Engineer: The target is deoxycytidine triphosphate deaminase from Ferroplasmaceae.

Target sequence: MLNDREIEYNVAAGRIISENYSRDSLTPNGYDIRIGDHELDIIKTNSLFFISSLEKFNMPDNIVASLHIKSKYARRGVFASFGFVDAGFIGNLTMAFYNFGEEFRIKRGMKFVQIVFYEIKTPEKNYPGRSGNYQNSEGINVKSPED

Starting nanobody, numbered sequentially: QVQLQESGGGLVQAGGSLRLSCAASGSISSNDIFGWYRQAPGKEREFVAGIVGPRVTNYADSVKGRFTISRDNAKNTVYLQMNSLKPEDTAVYYCAVAHFDFAGLINFREENMDYWGQGTQVTVSS

Co-folded model of the target and the binder:
């Protein structure tokens, strides 16, 4: 698990977060992703809603990440089942959530999801080497662990 | 069942513009994920742009700033506005849709798309 210094070292080298990094989002063991694009300003009870990250990611071959809804929203009944952000992923994250709780308001720039980074040994076959030609895409390009 | 029909392809000079349309029929939800993909001769199919709902969009780096994806839920139609076209944009363009009933990371990998259109040819002359 990368600490705050290790996250900043990687970002300074153009790794993990390549655009729209905010030092204010840095925590001792992670980074608070901010809302970029969102469909709705008011999130109703019992509704599915979508956001993208403000940050663009550039995951090296030896770092993966996990996503965690910030406790402020999770304890209110906001839910998601995230897979990993795979090594080699490039782009902004597109995320879907379900609100089981009371309605609330969101806006661009709100800290909503914590990302936590883990160093791994470089895999033999990374995502660009297996999946063809969507390298450098903006958005979700997450390698599935299904194989 | 869902059927997708692309239109708006054709021949255009470099620097020109085209607007592709993808008309969807059948069981379509506002939560369904739409994507545009393209395949040039001798190359693998690649992601171009994706949309979830009317406002959450994603673009390949090669088209960002030039292409705009949009969706008209009343018409069940997804559009790709292609500006400042280059010869390397020459390809067959495919529309695809996936049903999305679960909260999580949204994945525009082509193997996760449920239905595909037949494609429309875009040719950009130099």
């Amino acid at each position: 698990m990368l600490n705050d210094r290790e996250i900043e070292y990687n970002v300074a080298a153009g790794r993990i977060i390549s655009e729209n990094y905010s030092r204010d989002s840095l925590t001792p063991n992670g980074y608070d992703i901010r809302i970029g694009d969102h469909e709705l300003d008011i999130i109703k009870t019992n509704s599915l809603f979508f956001i993208s990250s403000l940050e663009k990611f550039n995951m090296p071959d030896n770092i993966v990440a996990s996503l965690h809804i910030k406790s402020k929203y999770a304890r209110r009944g906001v839910f998601a089942s995230f897979g990993f952000v795979d090594a080699g992923f490039i782009g902004n994250l597109t995320m879907a959530f379900y609100n089981f709780g009371e309605e609330f308001r969101i806006k661009r720039g709100m800290k909503f999801v914590q990302i936590v980074f883990y160093e791994i040994k470089t895999p033999e076959k990374n995502y660009p080497g297996r999946s063809g030609n969507y390298q450098n895409s903006e958005g979700i390009n997450v390698k599935s662990p299904e194989d | 069942q869902v059927q997708l029909q692309e239109s708006g392809g054709g021949l255009v000079q470099a620097g020109g513009s085209l607007r592709l349309s993808c008309a969807a029929s059948g069981s379509i939800s506002s939560n369904d994920i739409f994507g545009w993909y393209r395949q040039a001769p001798g190359k693998e199919r690649e992601f171009v742009a994706g949309i979830v709902g009317p406002r959450v969009t994603n673009y390949a780096d090669s088209v960002k700033g030039r292409f705009t994806i949009s969706r008209d839920n009343a018409k069940n139609t997804v559009y790709l506005q292609m500006n400042s076209l280059k010869p390397e944009d020459t390809a067959v363009y495919y529309c695809a849709v996936a049903h999305f009933d679960f909260a999580g990371l949204i994945n525009f990998r082509e193997e996760n798309m449920d239905y595909w259109g037949q494609g429309t040819q875009v040719t950009v002359s130099s």

Analyst: All structures and binding effects here are computed, not measured, and may be mistaken.

Engineer: If the binder takes N31->G, N58->D, Y59->R and F100->M, would you call it stronger or weaker?

Analyst: Weaker, by prediction. In the starting template, binder N31 rests against target L48 and F50, binder F100 against target F50 and A96, and binder N58 hydrogen-bonds to target T94. The variant cannot be placed reliably. Reduced packing around target F50 may contribute, but no mutation is isolated.

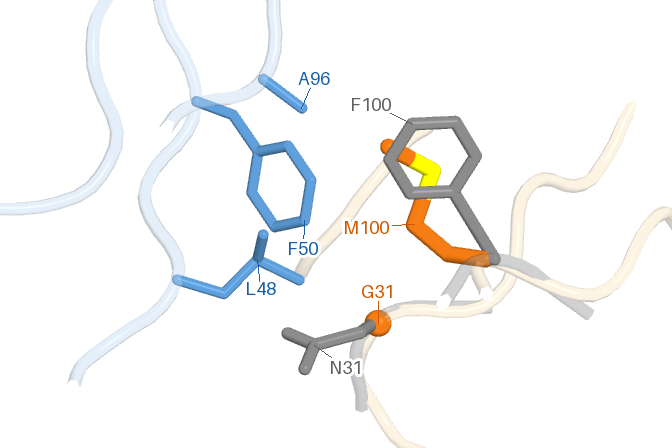
F100->M and N31->G, with old side chains gray, new ones orange and target L48, F50 and A96 blue. These views use one predicted model apiece and draw its polar contacts as dashes; a bond that most other predictions lack is treated as absent in the text.

Engineer: Rate Y59->N with I106->S as positive, negative or null for affinity.

Analyst: Strongly negative, the predictions say. Binder Y59 has no stable contact, but I106 lies against target F50, T94 and A96, pairing backbones with T94. Small, polar serine probably cannot replace that packing, though the variant's position is uncertain.

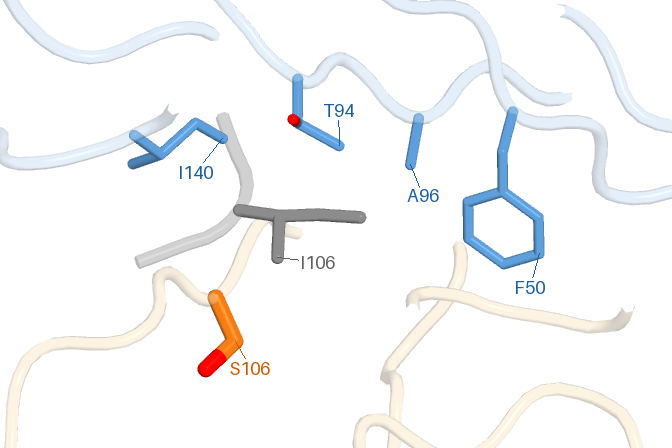
I106->S laid onto the template's pose, with target F50, T94, A96 and I140.

Engineer: Do P54->R and R109->E bring about stronger binding than the template's?

Analyst: Yes, stronger binding is predicted, and this becomes the template. Where proline simply touches target E39, binder R54 makes a salt bridge and a backbone hydrogen bond. Removing proline frees a backbone NH, which may help. Binder 109 loses its contacts with target Y127 and Y134, while binder V56 reaches target D37. Neither mutation can take sole credit.

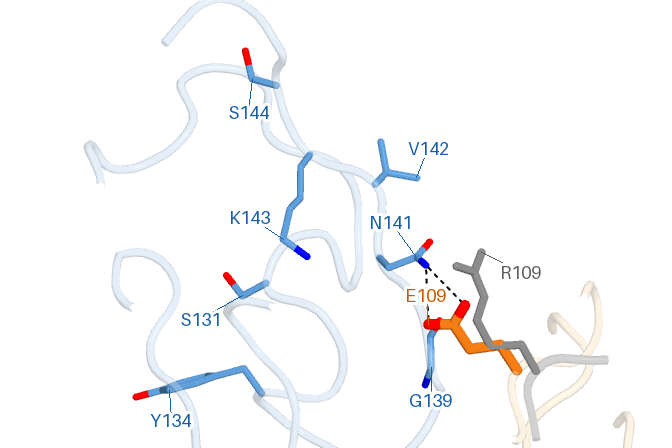
R109->E, with target S131, Y134, G139, N141, V142, K143 and S144.

Engineer: True or false: with N31->D, V56->I, G104->Y and L105->V, the binder no longer binds as well as the template.

Analyst: True, it is expected to bind far less well. In the template, binder G104 pairs backbones with target A96, and binder L105 meets target L67, F82 and L93. Tyrosine could crowd that pairing and valine fall short, but there is no dependable structure to check.

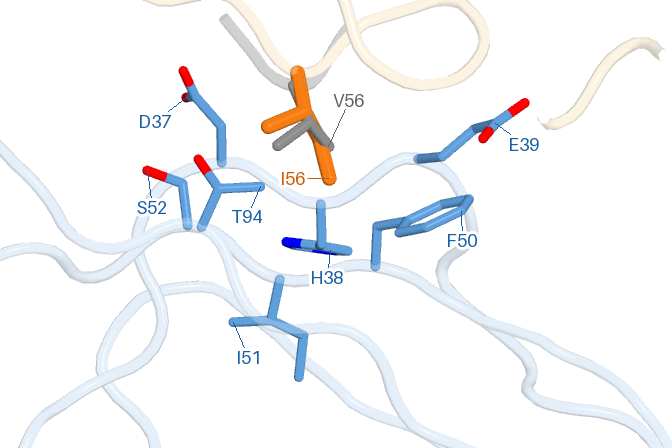
V56->I, with target D37, H38, E39, F50, I51, S52 and T94.

Engineer: Should R55->N with I106->H be considered a downgrade?

Analyst: Yes, a large predicted downgrade, with no clear binding arrangement. Template R55 touches target E39 and makes a backbone hydrogen bond to it. That may be disturbed, and polar histidine may fit against target F50 less well than isoleucine.

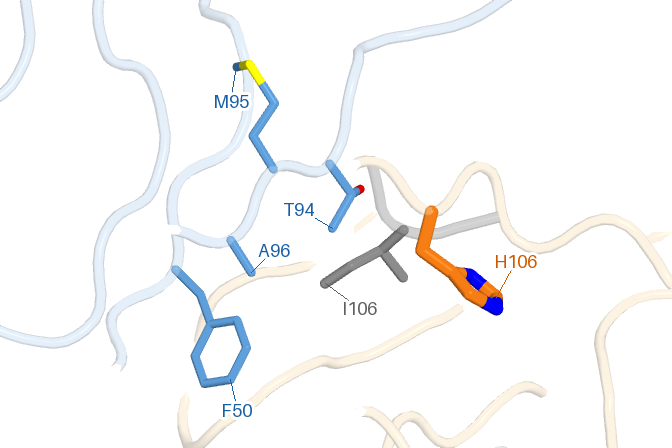
I106->H, with target F50, T94, M95 and A96.

Engineer: Would N112->S make a stronger or weaker binder?

Analyst: Stronger, as modelled, so it joins the template. Neither side chain steadily touches the target, yet the binder shifts. The backbone bond with target S81 passes from binder A103 to G104, and A103 leaves target A80 and F97. Binder V56 gains target I51, and binder F100 gains target L48. An indirect effect on CDR3 loop shape is plausible.

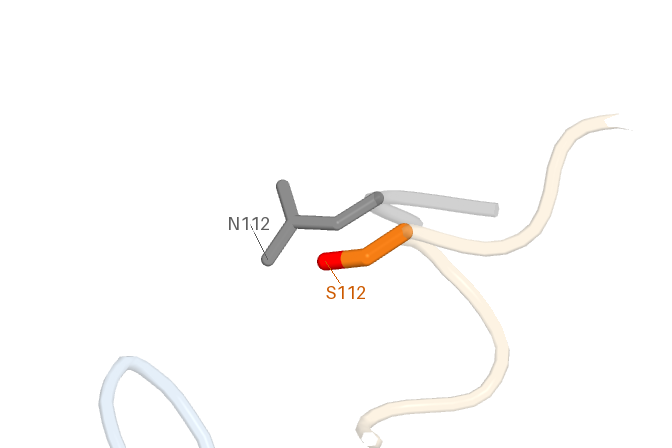
N112->S, with no target residue close enough to draw.

Engineer: How do G53->Y, L105->N, F108->L and E110->D rate for affinity: positive, negative or null?

Analyst: Strongly negative, by prediction. Binder 105 trades target L67 and L93 for F82 and G83, hydrogen-bonding to the latter's backbone. Binder 108 loses target T94, while binder Y53 leans on target E39. The new contacts perhaps cannot repay the lost hydrophobic packing.

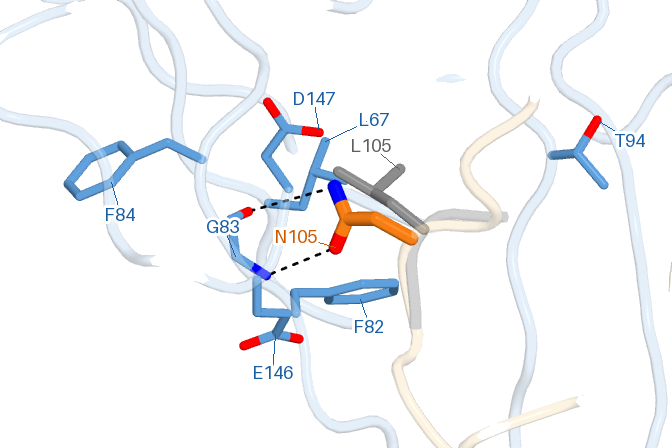
L105->N, with target L67, F82, G83, F84, T94, E146 and D147.

Engineer: Do G104->R and F108->Y strengthen binding?

Analyst: No, predicted binding weakens greatly. Binder 104 loses its backbone bonds with target S81 and A96, and only grazes S81 and G83. Binder 108 loosens from target T94, and binder L105 leaves target L93. Having no side chain probably lets glycine approach closely enough for backbone pairing.

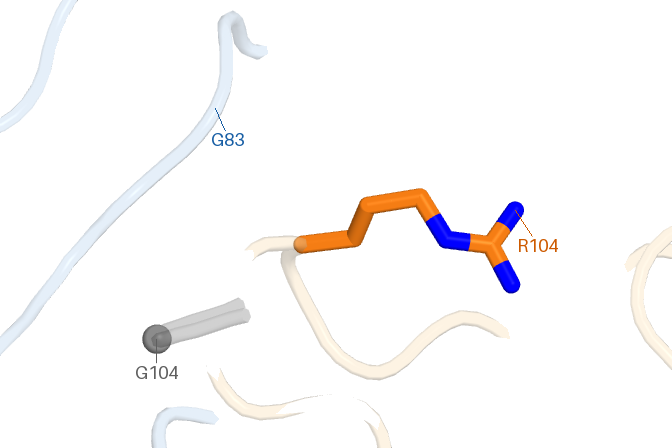
G104->R near target G83, with the old binder laid onto the new pose.

Engineer: True or false: with G53->K and R55->S, binding falls below the template's.

Analyst: True, computed binding is weaker. Binder K53 settles against target E39 and F50, which glycine only brushes, and binder S55 adds hydrogen bonds to E39. The binder shifts, but these contacts do not explain the loss.

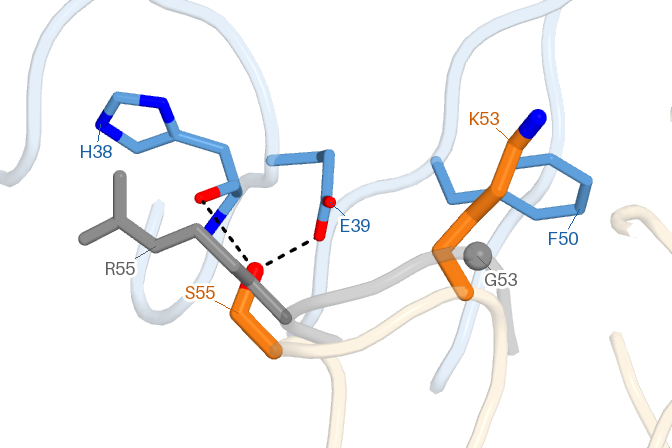
R55->S and G53->K, with target H38, E39 and F50.

Engineer: Is the variant with R55->L, V56->F, G104->Y and L105->Y a downgrade?

Analyst: Yes, a large one is predicted, and its placement is unresolved. Template V56 nestles among target H38, F50, I51 and S52. Aromatic rings may be too bulky there and at binder 104 and 105.

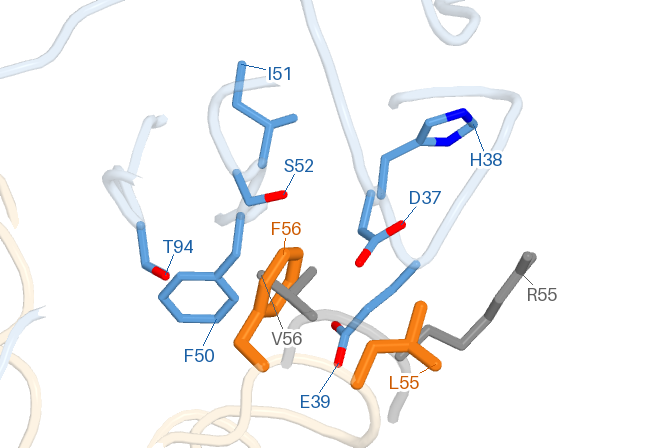
V56->F and R55->L, with target D37, H38, E39, F50, I51, S52 and T94.

Engineer: With E111->G, would you call the binder stronger or weaker?

Analyst: Far weaker, as modelled. Neither residue has a lasting target contact, but the binder moves. Its G104 loses the bond with target S81, although its R54 gains a salt bridge to target E39 and its A103 regains target A80 and F97. Glycine may make the loop too flexible.

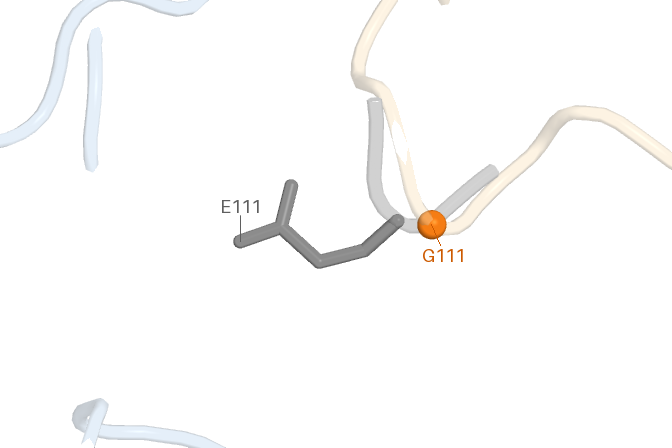
E111->G, with no target residue near enough to show.

Engineer: Rate V52->L with F100->R as positive, negative or null.

Analyst: Strongly negative for predicted affinity. Binder 52 still meets target F50. Binder 100, however, goes from covering target L48, F50 and A96 to skimming L48, and binder G104 loses its bond with target S81. A charged side chain probably suits this hydrophobic patch poorly.

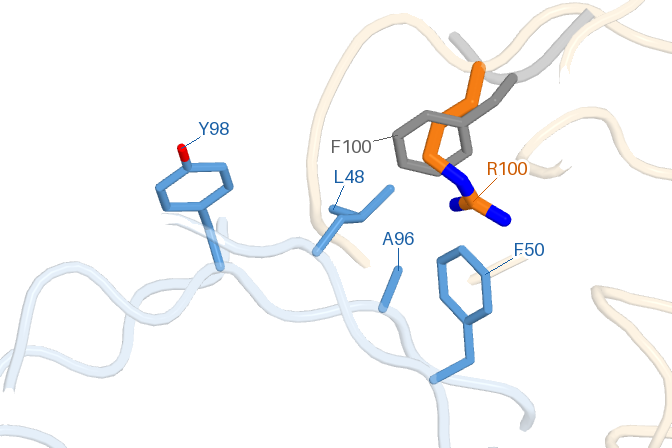
F100->R, with target L48, F50, A96 and Y98.

Engineer: Do G53->T, N58->G, G104->L and I106->V give stronger binding?

Analyst: No, much weaker binding is expected, with no trustworthy placement. Glycine at binder 58 removes a side chain that hydrogen-bonds to target N92's backbone. Leucine at binder 104 may obstruct backbone pairing, and valine at 106 offers target F50 less surface.

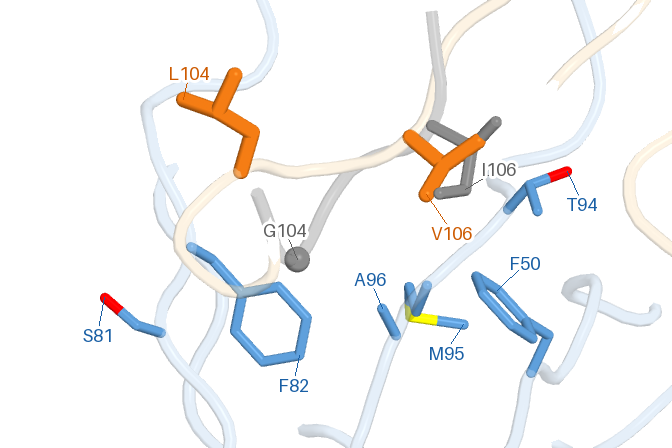
I106->V and G104->L, with target F50, S81, F82, T94, M95 and A96.

Engineer: True or false: with R54->E, H99->K, N107->L and E109->G, the binder no longer matches the template's binding.

Analyst: False, if you mean a loss; it is predicted to bind better and becomes the template. Binder L107 reaches target N136, where asparagine has no steady partner. Binder 54 keeps its backbone bond to target E39 despite the charge reversal, suggesting positive charge is dispensable, and binder R55 adds another. Binder 109 eases off target Y134, binder L105 loses target L67, and binder 99 still lacks stable contact. The individual contributions remain unseparated.

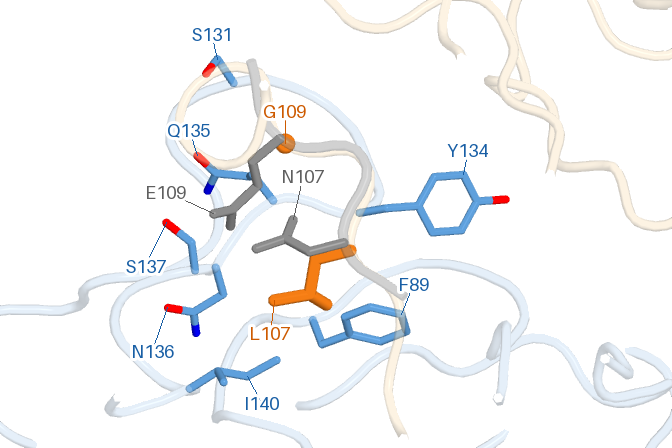
E109->G and N107->L, with target F89, S131, Y134, Q135, N136, S137 and I140.

Engineer: Should G104->N with G109->R count as a downgrade?

Analyst: Yes, a large predicted downgrade. Binder N104 touches target A80, S81 and F82 and hydrogen-bonds to the backbones of S81 and A96, but backbone-to-backbone pairing survives only with A96. Binder R109 forms a salt bridge with target D86, replacing glycine's faint contact with target Y134. These added contacts do not explain the drop; loop strain might.

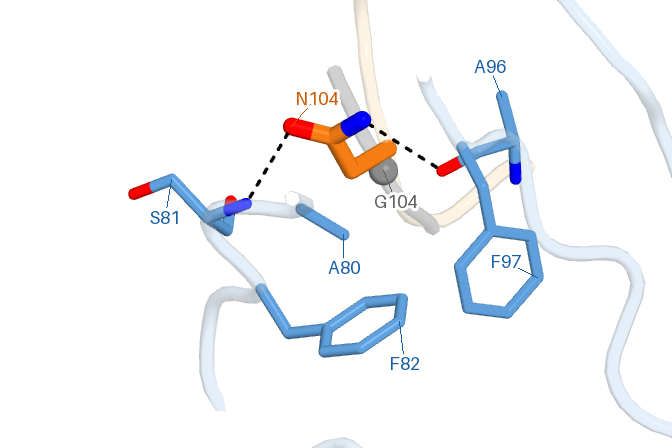
G104->N, with target A80, S81, F82, A96 and F97.

Engineer: Which design is best overall?

Analyst: The template from trial 14, predicted to bind far better than the start. It carries P54->E, H99->K, N107->L, R109->G and N112->S.

Its sequence: QVQLQESGGGLVQAGGSLRLSCAASGSISSNDIFGWYRQAPGKEREFVAGIVGERVTNYADSVKGRFTISRDNAKNTVYLQMNSLKPEDTAVYYCAVAKFDFAGLILFGEESMDYWGQGTQVTVSS

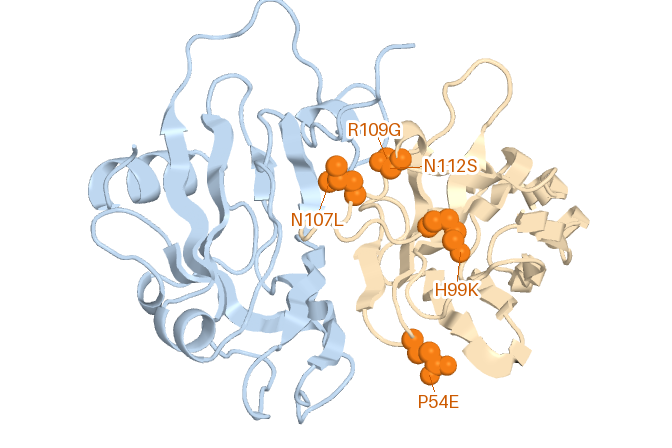
The final complex, with the target pale blue, the binder pale orange and side chains that differ from the start as orange spheres.

Engineer: What does this target want from a binder?

Analyst: The predictions favor hydrophobic cover around target F50, supplied by an aromatic F100 and aliphatic V52, V56 and I106 on the binder. They also favor a CDR3 that pairs backbones with the target: glycine at binder 104 with target S81 and A96, and binder I106 with target T94. Nearby, binder L105, L107 and F108 offer nonpolar side chains to target L93, N136 and T94 respectively. In CDR2, binder 54 and 55 make backbone bonds to target E39, and either charge appears acceptable at 54. Serine at binder 112 is the only mutation isolated as a gain.

They argue against any side chain at binder 104, polar residues at 100, 105 or 106, and extra bulk at 53 or 56, although that evidence comes from combined mutations. Glycine at binder 111 is disfavored on its own, so residues without target contacts deserve care too.